Designing a nanobody against Alba

The target is the DNA/RNA-binding protein Alba from Methanococcus maripaludis.

Target sequence: MDNIVYVGNKGVMNYVLAVITQFNSENAQEVIVKARGKAISRAVDVEEMVTKRFMPEVKIKEINLGTDHIQGEDGKSINVSTIEIILFK

Starting nanobody, numbered sequentially along the chain: QVQLQESGGGLVQPGGSLRLSCAASGFTYGNYWDSWVRQAPGEGREWVSSISGDGRTIYYADSVKGRFTIARDNVKNTLYLLMDSLKSDDTAVYYCARLVVGTTTSLSWGQGTQVTVSS

Co-folded model of the target and the binder:
Amino acid sequence: MDNIVYVGNKGVMNYVLAVITQFNSENAQEVIVKARGKAISRAVDVEEMVTKRFMPEVKIKEINLGTDHIQGEDGKSINVSTIEIILFK
Amino acid sequence: QVQLQESGGGLVQPGGSLRLSCAASGFTYGNYWDSWVRQAPGEGREWVSSISGDGRTIYYADSVKGRFTIARDNVKNTLYLLMDSLKSDDTAVYYCARLVVGTTTSLSWGQGTQVTVSS
């Protein structure tokens, strides 16, 4: 079972609740918050809300940055920045 | 363990108003957050609003800001959601949840109440 929360365009609290659910209901020891492009800022907001406000026992283990290649219909690649934030308790 | 029970759902016309209640059994000391979360048919859960246990900090989803008011009555241990200017997009099962912040944070959910906005 993967403990990954993909951050999209919904409000920050939707992803915060998903993270809390993984730690609390799934008894996960780690949860990975993933985002790309414009959602990266929201992913950082998600983690800070979790670690500073709702679950202070949860800490940041690792932050990984990267690039995804999205292929368009013309066969050309579009590059999008990515983030993975590994949270643990 | 706190138990939560929602009430006040029903059928309402667009532009109408409705008040949801969430009665909590048992008393929670310390820091906690109460939330309303909704789920429309075929959709995932969508966060609506949250309020801190002392009532001082309130958050709203952009989709409901200005139309919904979250409130609590600490004497009755009851959470409210006052919904005005209802739209068909507000049709969902509404759940309340309590997140108790501590050494081990705990999350409790109610069973939900149906809100249907239909002309």

Every structure and every judgment of binding here is computed rather than measured.

Mutant 1. T103G/S106Q leaves predicted binding essentially unchanged from the start. Both positions lie in CDR3 at the rim of the interface, with 103 grazing target E57 and 106 grazing target N24, before and after. Such marginal contacts probably explain why one side chain can vanish and the other lengthen. Binder W33 loses contact with target R53 at no evident cost.

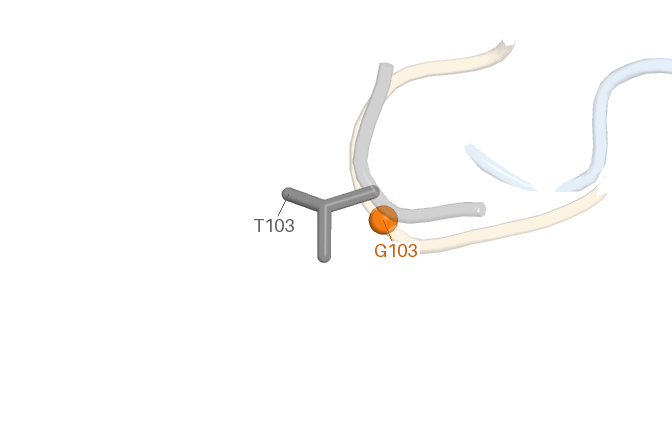
Close-up of T103G, with the old side chain gray and the new residue orange; target residues, blue in other close-ups, are too distant to appear. Only one of the repeated predictions is pictured each time, with dashes for its possible hydrogen bonds; the description keeps to bonds found in a majority of the models.

Mutant 2. W33F/T103L is predicted to bind worse than the starting design. In CDR1, W33 rests against target R53 and F54, whereas the smaller phenylalanine reaches only F54. Binder position 103 stays peripheral, so the smaller ring is the likelier cause. The R53 contact alone cannot explain it, since mutant 1 loses that too.

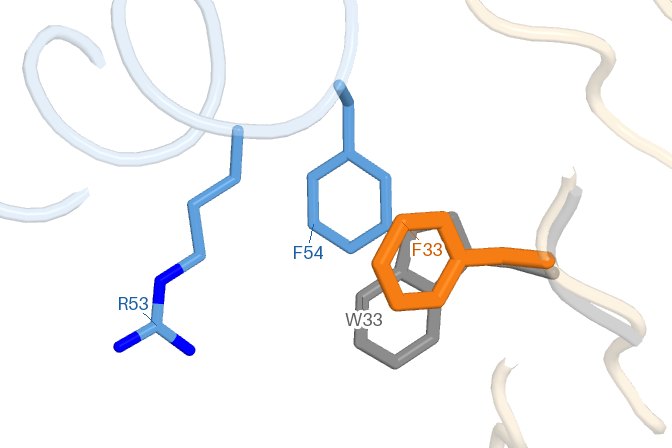
W33F beside target R53 and F54.

Mutant 3. L99Y/V101F/T103K/L107H greatly reduces predicted binding. In the starting CDR3, L99 lies against target I20 and F54, V101 against target F54 and P56, and L107 against target N24. The mutant cannot be placed reliably, so its contacts are unknown. Rigid rings may crowd a surface that suits aliphatic side chains, but no single mutation can be blamed.

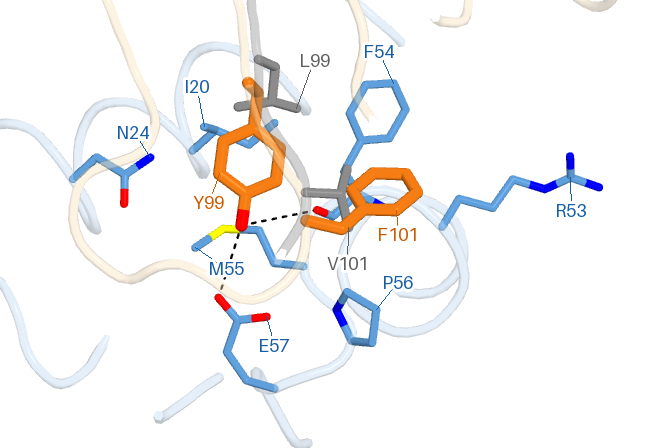
L99Y and V101F with target I20, N24 and R53 through E57.

Mutant 4. With T103R/S106T, predicted binding is about the same. Arginine could in principle pair with target E57, but it only brushes that residue, as threonine does. Binder T106 likewise stays at the edge of target N24, and binder W33 again parts from target R53. An opposite charge nearby does not guarantee a salt bridge.

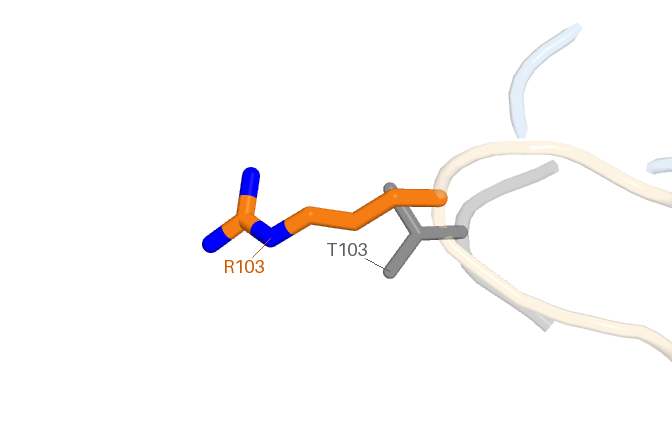
T103R, with no target residue near enough to show.

Mutant 5. Y59D/T105L is strongly disfavored by the calculation. Y59 in CDR2 contacts target M49 and hydrogen-bonds to target R53. T105 in CDR3 sits against target M55, bonds through its backbone to target N24 and E57, and also hydrogen-bonds to that glutamate and the backbone of target F54. The mutant has no dependable pose. Losing the ring at 59 or trading a hydroxyl for bulk at 105 could each be responsible.

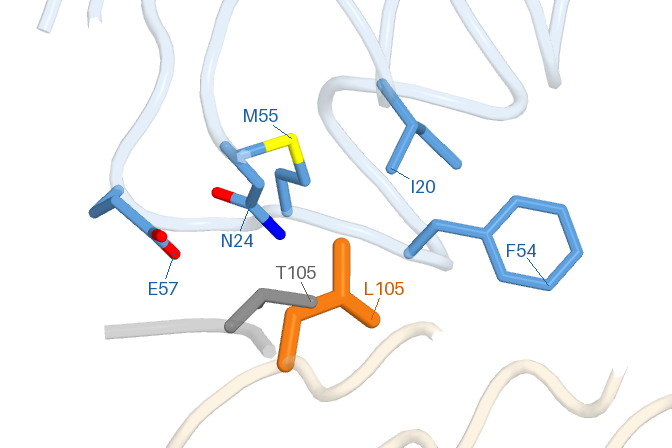
T105L among target I20, N24, F54, M55 and E57.

Mutant 6. T105S/S106T improves predicted binding and replaces the start as the running best. Serine retains the hydroxyl and the hydrogen bonds to target E57, while the contacts with target N24, F54 and M55 drop away in this model. Binder position 106 still only skims target N24. The contacts do not explain the gain, although shedding a methyl group at 105 might let the loop settle more easily.

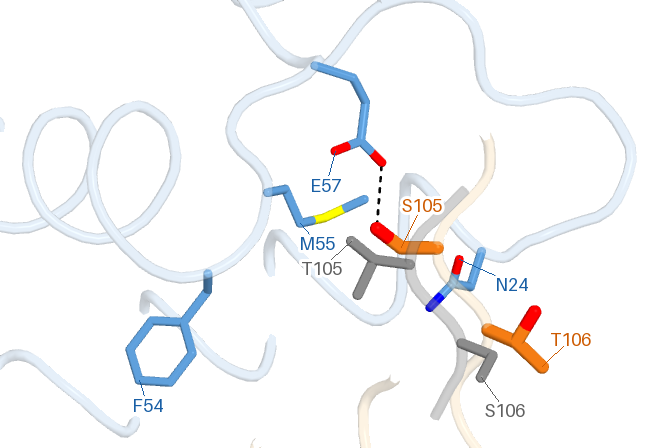
T105S and S106T with target N24, F54, M55 and E57.

Mutant 7. W33F/T103R is predicted to bind slightly worse than the new running best. As in mutant 2, phenylalanine keeps target F54 but gives up target R53, and binder position 103 remains marginal. Binder S105 gains a backbone hydrogen bond to target N24. The pattern suggests that tryptophan's broader ring is useful in these surroundings.

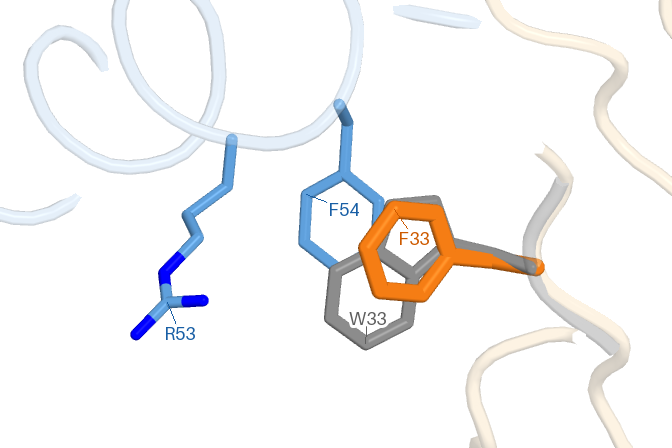
W33F next to target R53 and F54.

Mutant 8. V101I/T104I makes no real difference to predicted binding. In CDR3, V101 touches target P56, and the longer isoleucine reaches target F54 as well. Binder I104 merely grazes target E57 and K89. Elsewhere, binder S50 meets target F54, and the binder's S105 backbone bonds to target N24. Added contacts need not make a better design, and these mutations are not kept.

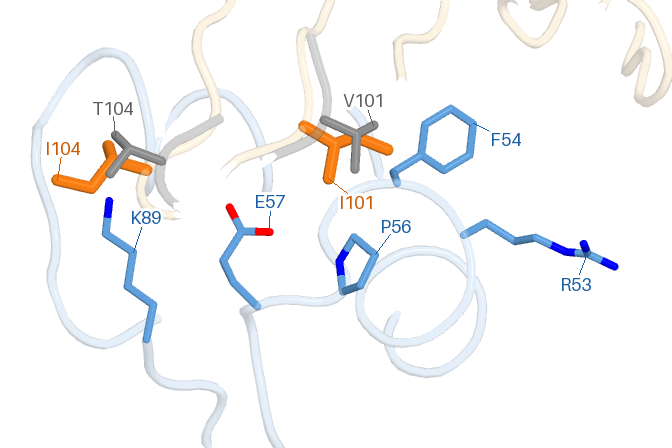
V101I and T104I with target R53, F54, P56, E57 and K89.

Mutant 9. Predicted binding is also unchanged for R56G/V101I/T103P/T106S. Position 56 in CDR2 has no lasting contact as either arginine or glycine. Binder I101 rests on target P56 just as valine does, and binder 103 and 106 remain on the fringe. Even glycine and proline seem tolerable where the side chains they replace do little at the interface.

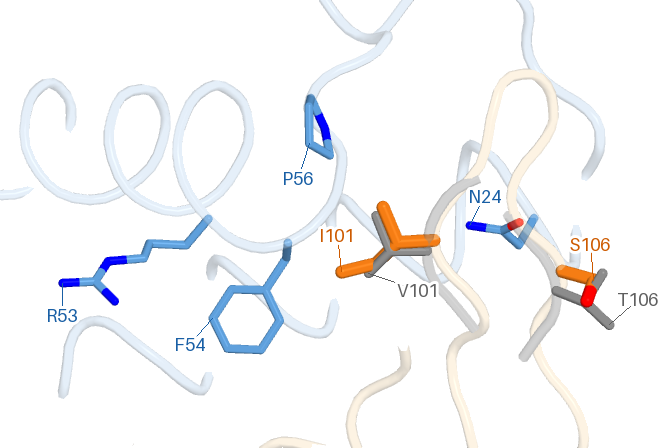
V101I and T106S with target N24, R53, F54 and P56.

Mutant 10. Y59D/V101L is predicted to bind far worse. The running best sets Y59 against target M49 and V101 against target P56, while the mutant finds no convincing placement. Y59D also appears in mutant 5, which casts suspicion on putting a short, charged side chain where a ring meets methionine. Leucine's different branching at 101 may contribute too.

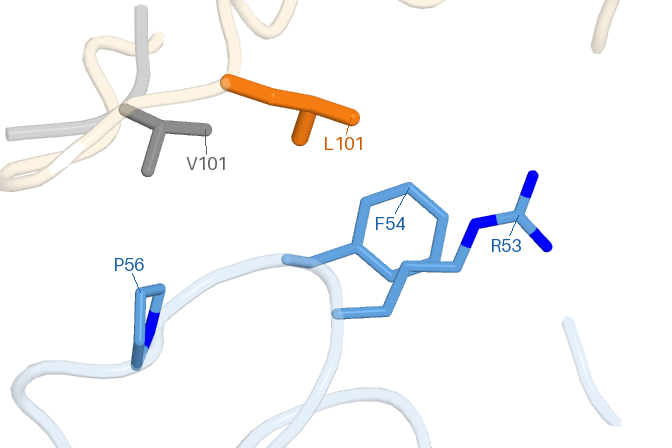
V101L near target R53, F54 and P56.

Mutant 11. R56G/T106S is neither favored nor disfavored by the calculation. Binder position 56 still makes no steady contact, and serine at 106 brushes target N24 much as threonine does. Since this undoes half of mutant 6 without evident cost, T105S is the more plausible source of that earlier gain.

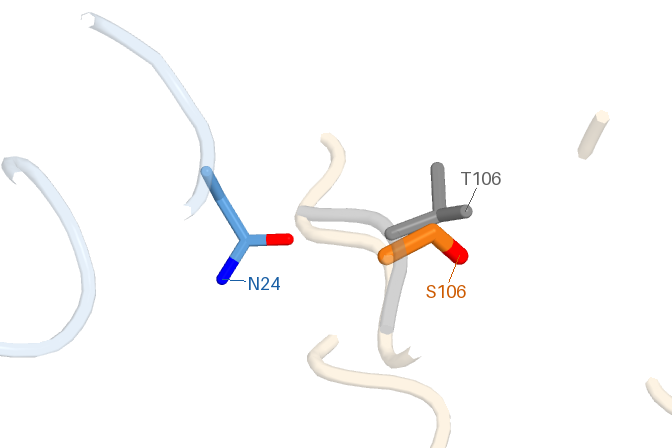
T106S beside target N24.

Mutant 12. W33F/S105Y sharply reduces predicted binding. Beforehand, binder W33 covers target R53 and F54, and binder S105 hydrogen-bonds to target E57. Afterward, the pose is too uncertain to interpret. W33F accompanies much milder losses in mutants 2 and 7, so the likely problem is that tyrosine is too large for the space serine occupies.

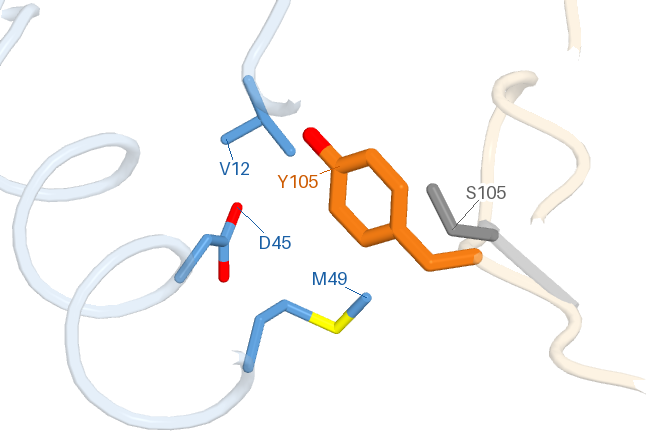
S105Y, with the old binder laid onto the new pose and target V12, D45 and M49 shown.

Mutant 13. N31E/W33F/T57E/V101I is predicted to bind slightly better, and all four mutations enter the running best. N31 in CDR1 has no stable contact and T57 in CDR2 hardly reaches target R53, but as glutamates each forms a salt bridge with that arginine. Binder F33 here retains target R53 and F54, and binder I101 adds target F54 to its contact with target P56. Binder S105 gains hydrogen bonds to target N24 and F54, while binder W47 takes over from W109 against target L17. Charge pairing is an appealing explanation, though the mutations are not tested separately.

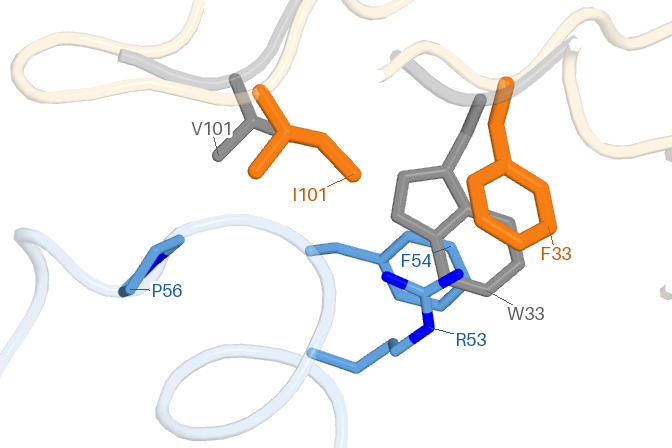
W33F and V101I with target R53, F54 and P56.

Mutant 14. V100I/T103R is favored by the calculation and becomes the running best. Position 100 in CDR3 has no steady target contact in either form, and binder R103 only grazes target E57. Binder F33 exchanges its contact with target R53 for one with target M13. These contacts leave the improvement unexplained. T103R brings no evident benefit in mutants 4 and 7, so an indirect effect of I100 on loop shape is possible, as is a different response to arginine in this background.

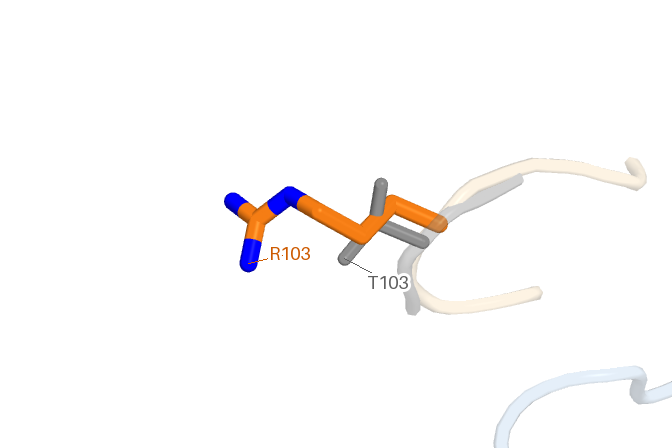
T103R, with no target residue within drawing distance.

Mutant 15. For E31T/I101R/R103G/S105Y, predicted binding falls steeply. The mutations remove the carboxylate through which binder E31 pairs with target R53, and put a charge where binder I101 meets target F54. They also replace binder S105, which now nestles against target M55 and hydrogen-bonds to target N24, F54 and E57. No reliable pose emerges, and any of these changes could contribute.

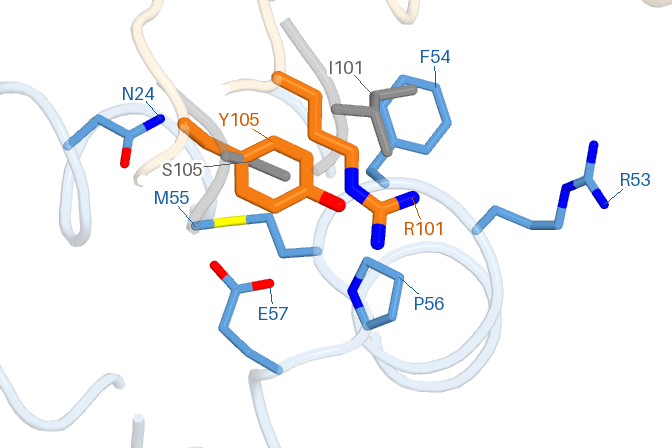
S105Y and I101R with target N24 and R53 through E57.

Mutant 16. S50V/E57W/L99N/L107N is heavily disfavored by the calculation. Binder S50 scarcely touches target M13, but the other positions are well engaged: binder E57 pairs with target R53, L99 covers target I20 and F54, and L107 lies against target N24 and bonds to it through the backbone. The mutant's placement is uncertain. Removing a charge partner while making both leucines polar plausibly weakens electrostatic and hydrophobic complementarity together.

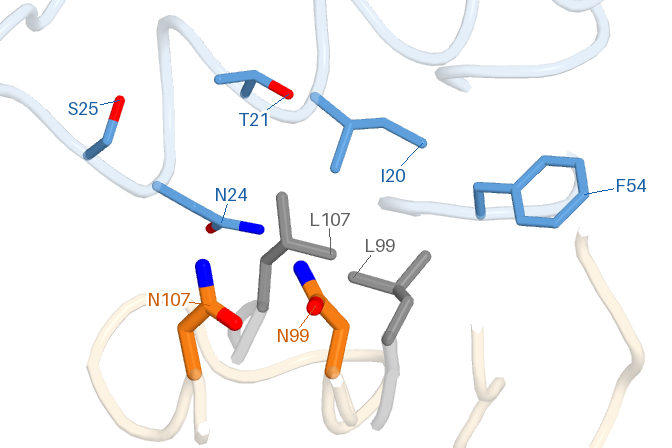
L107N and L99N with target I20, T21, N24, S25 and F54.

Mutant 17. E31N/S105Y is predicted to bind much worse. It alters the binder residues that supply a salt bridge to target R53 and hydrogen bonds around target N24, F54 and E57, and no trustworthy complex results. Earlier designs dock with asparagine at 31, whereas every mutant containing S105Y suffers a large predicted loss. Bulk at 105 is therefore the stronger suspect.

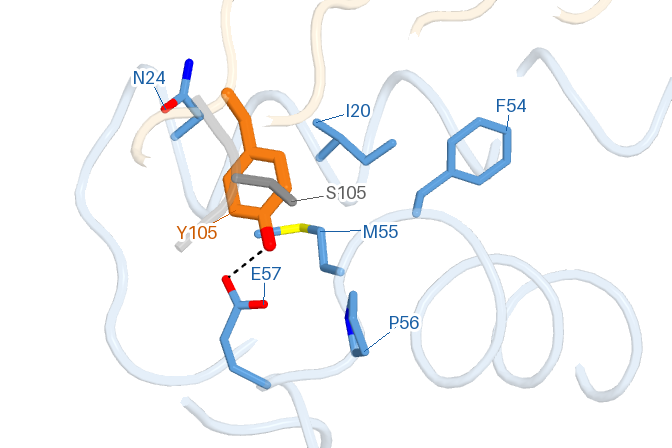
S105Y among target I20, N24 and F54 through E57.

Mutant 18. E57T/T106S reduces predicted binding. Threonine at binder position 57 cannot maintain the salt bridge to target R53, and the bridge from binder E31 disappears with it. Binder F33 shifts from target M13 back to R53, binder Y59 regains target M49 and R53, and binder S105 loses its backbone bond to target N24. Because T106S stays peripheral and appears harmless in mutants 9 and 11, the loss probably reflects the missing glutamate.

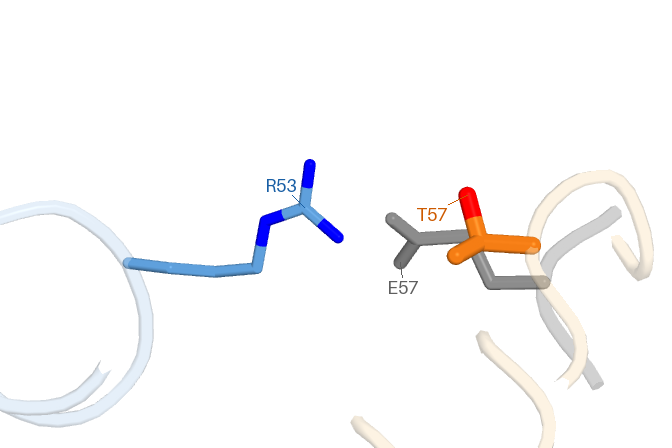
Binder mutation E57T beside target R53.

Mutant 19. S50Y/L99I leaves predicted binding about level, so the running best stands. In CDR2, tyrosine turns a glancing contact into packing against target M13 and F54 and a hydrogen bond to target R53. Binder I99, however, keeps target F54 but loses target I20. Binder S105 and W109 gain contacts with target E57 and L17, respectively, while binder E31, F33 and W47 lose the salt bridge to target R53 and packing on target M13 and N14. The gains and losses may simply cancel.

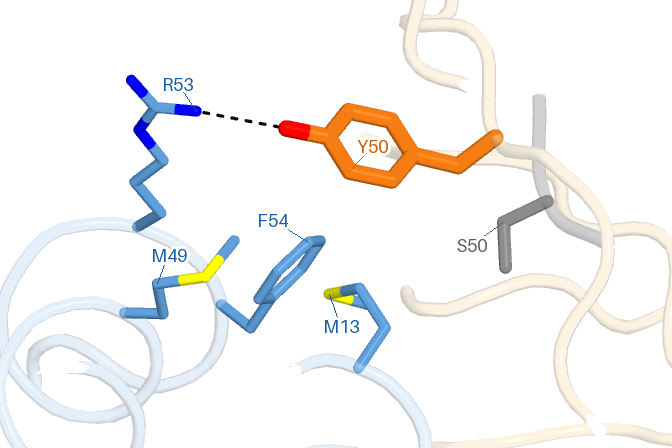
S50Y with target M13, M49, R53 and F54.

The best design overall is mutant 14, which carries N31E/W33F/T57E/V100I/V101I/T103R/T105S/S106T. It is predicted to bind far better than the start, with moderate confidence in the modelled interface.

Final sequence: QVQLQESGGGLVQPGGSLRLSCAASGFTYGEYFDSWVRQAPGEGREWVSSISGDGREIYYADSVKGRFTIARDNVKNTLYLLMDSLKSDDTAVYYCARLIIGRTSTLSWGQGTQVTVSS

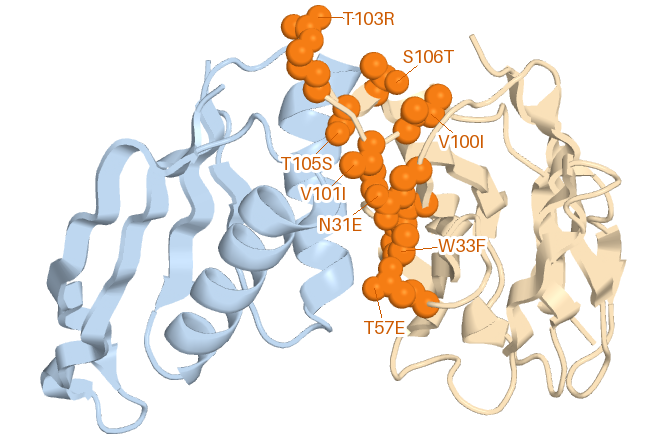
The final complex, with the target pale blue, the binder pale orange and side chains that differ from the start as orange spheres.

Against Alba, the predictions favor a hydrophobic cover for target F54, made of an aromatic ring at binder 33 and aliphatic side chains at 99 and 101. Next to it, they favor negative charge facing target R53, from glutamates at binder 31 and 57, with better evidence for 57. At binder 105 they favor a small hydroxyl side chain, apparently serine over threonine, where the loop hydrogen-bonds to target N24, F54 and E57.

The rest of the modelled interface lies along the target helix from M13 to S25, met by binder Y59 and L107 and by framework V37, W47 and W109, although these framework positions are never varied. Binder 56, 103, 104 and 106 appear tolerant, and I100 with R103 is favored for reasons the contacts do not reveal.

The predictions disfavor designs with leucine or tyrosine at binder 105, aspartate at 59, or aromatic or polar replacements for the aliphatic residues at 99, 101 and 107. All of these warnings come from combined mutations, and the one against bulk at 105 has the most repeated support.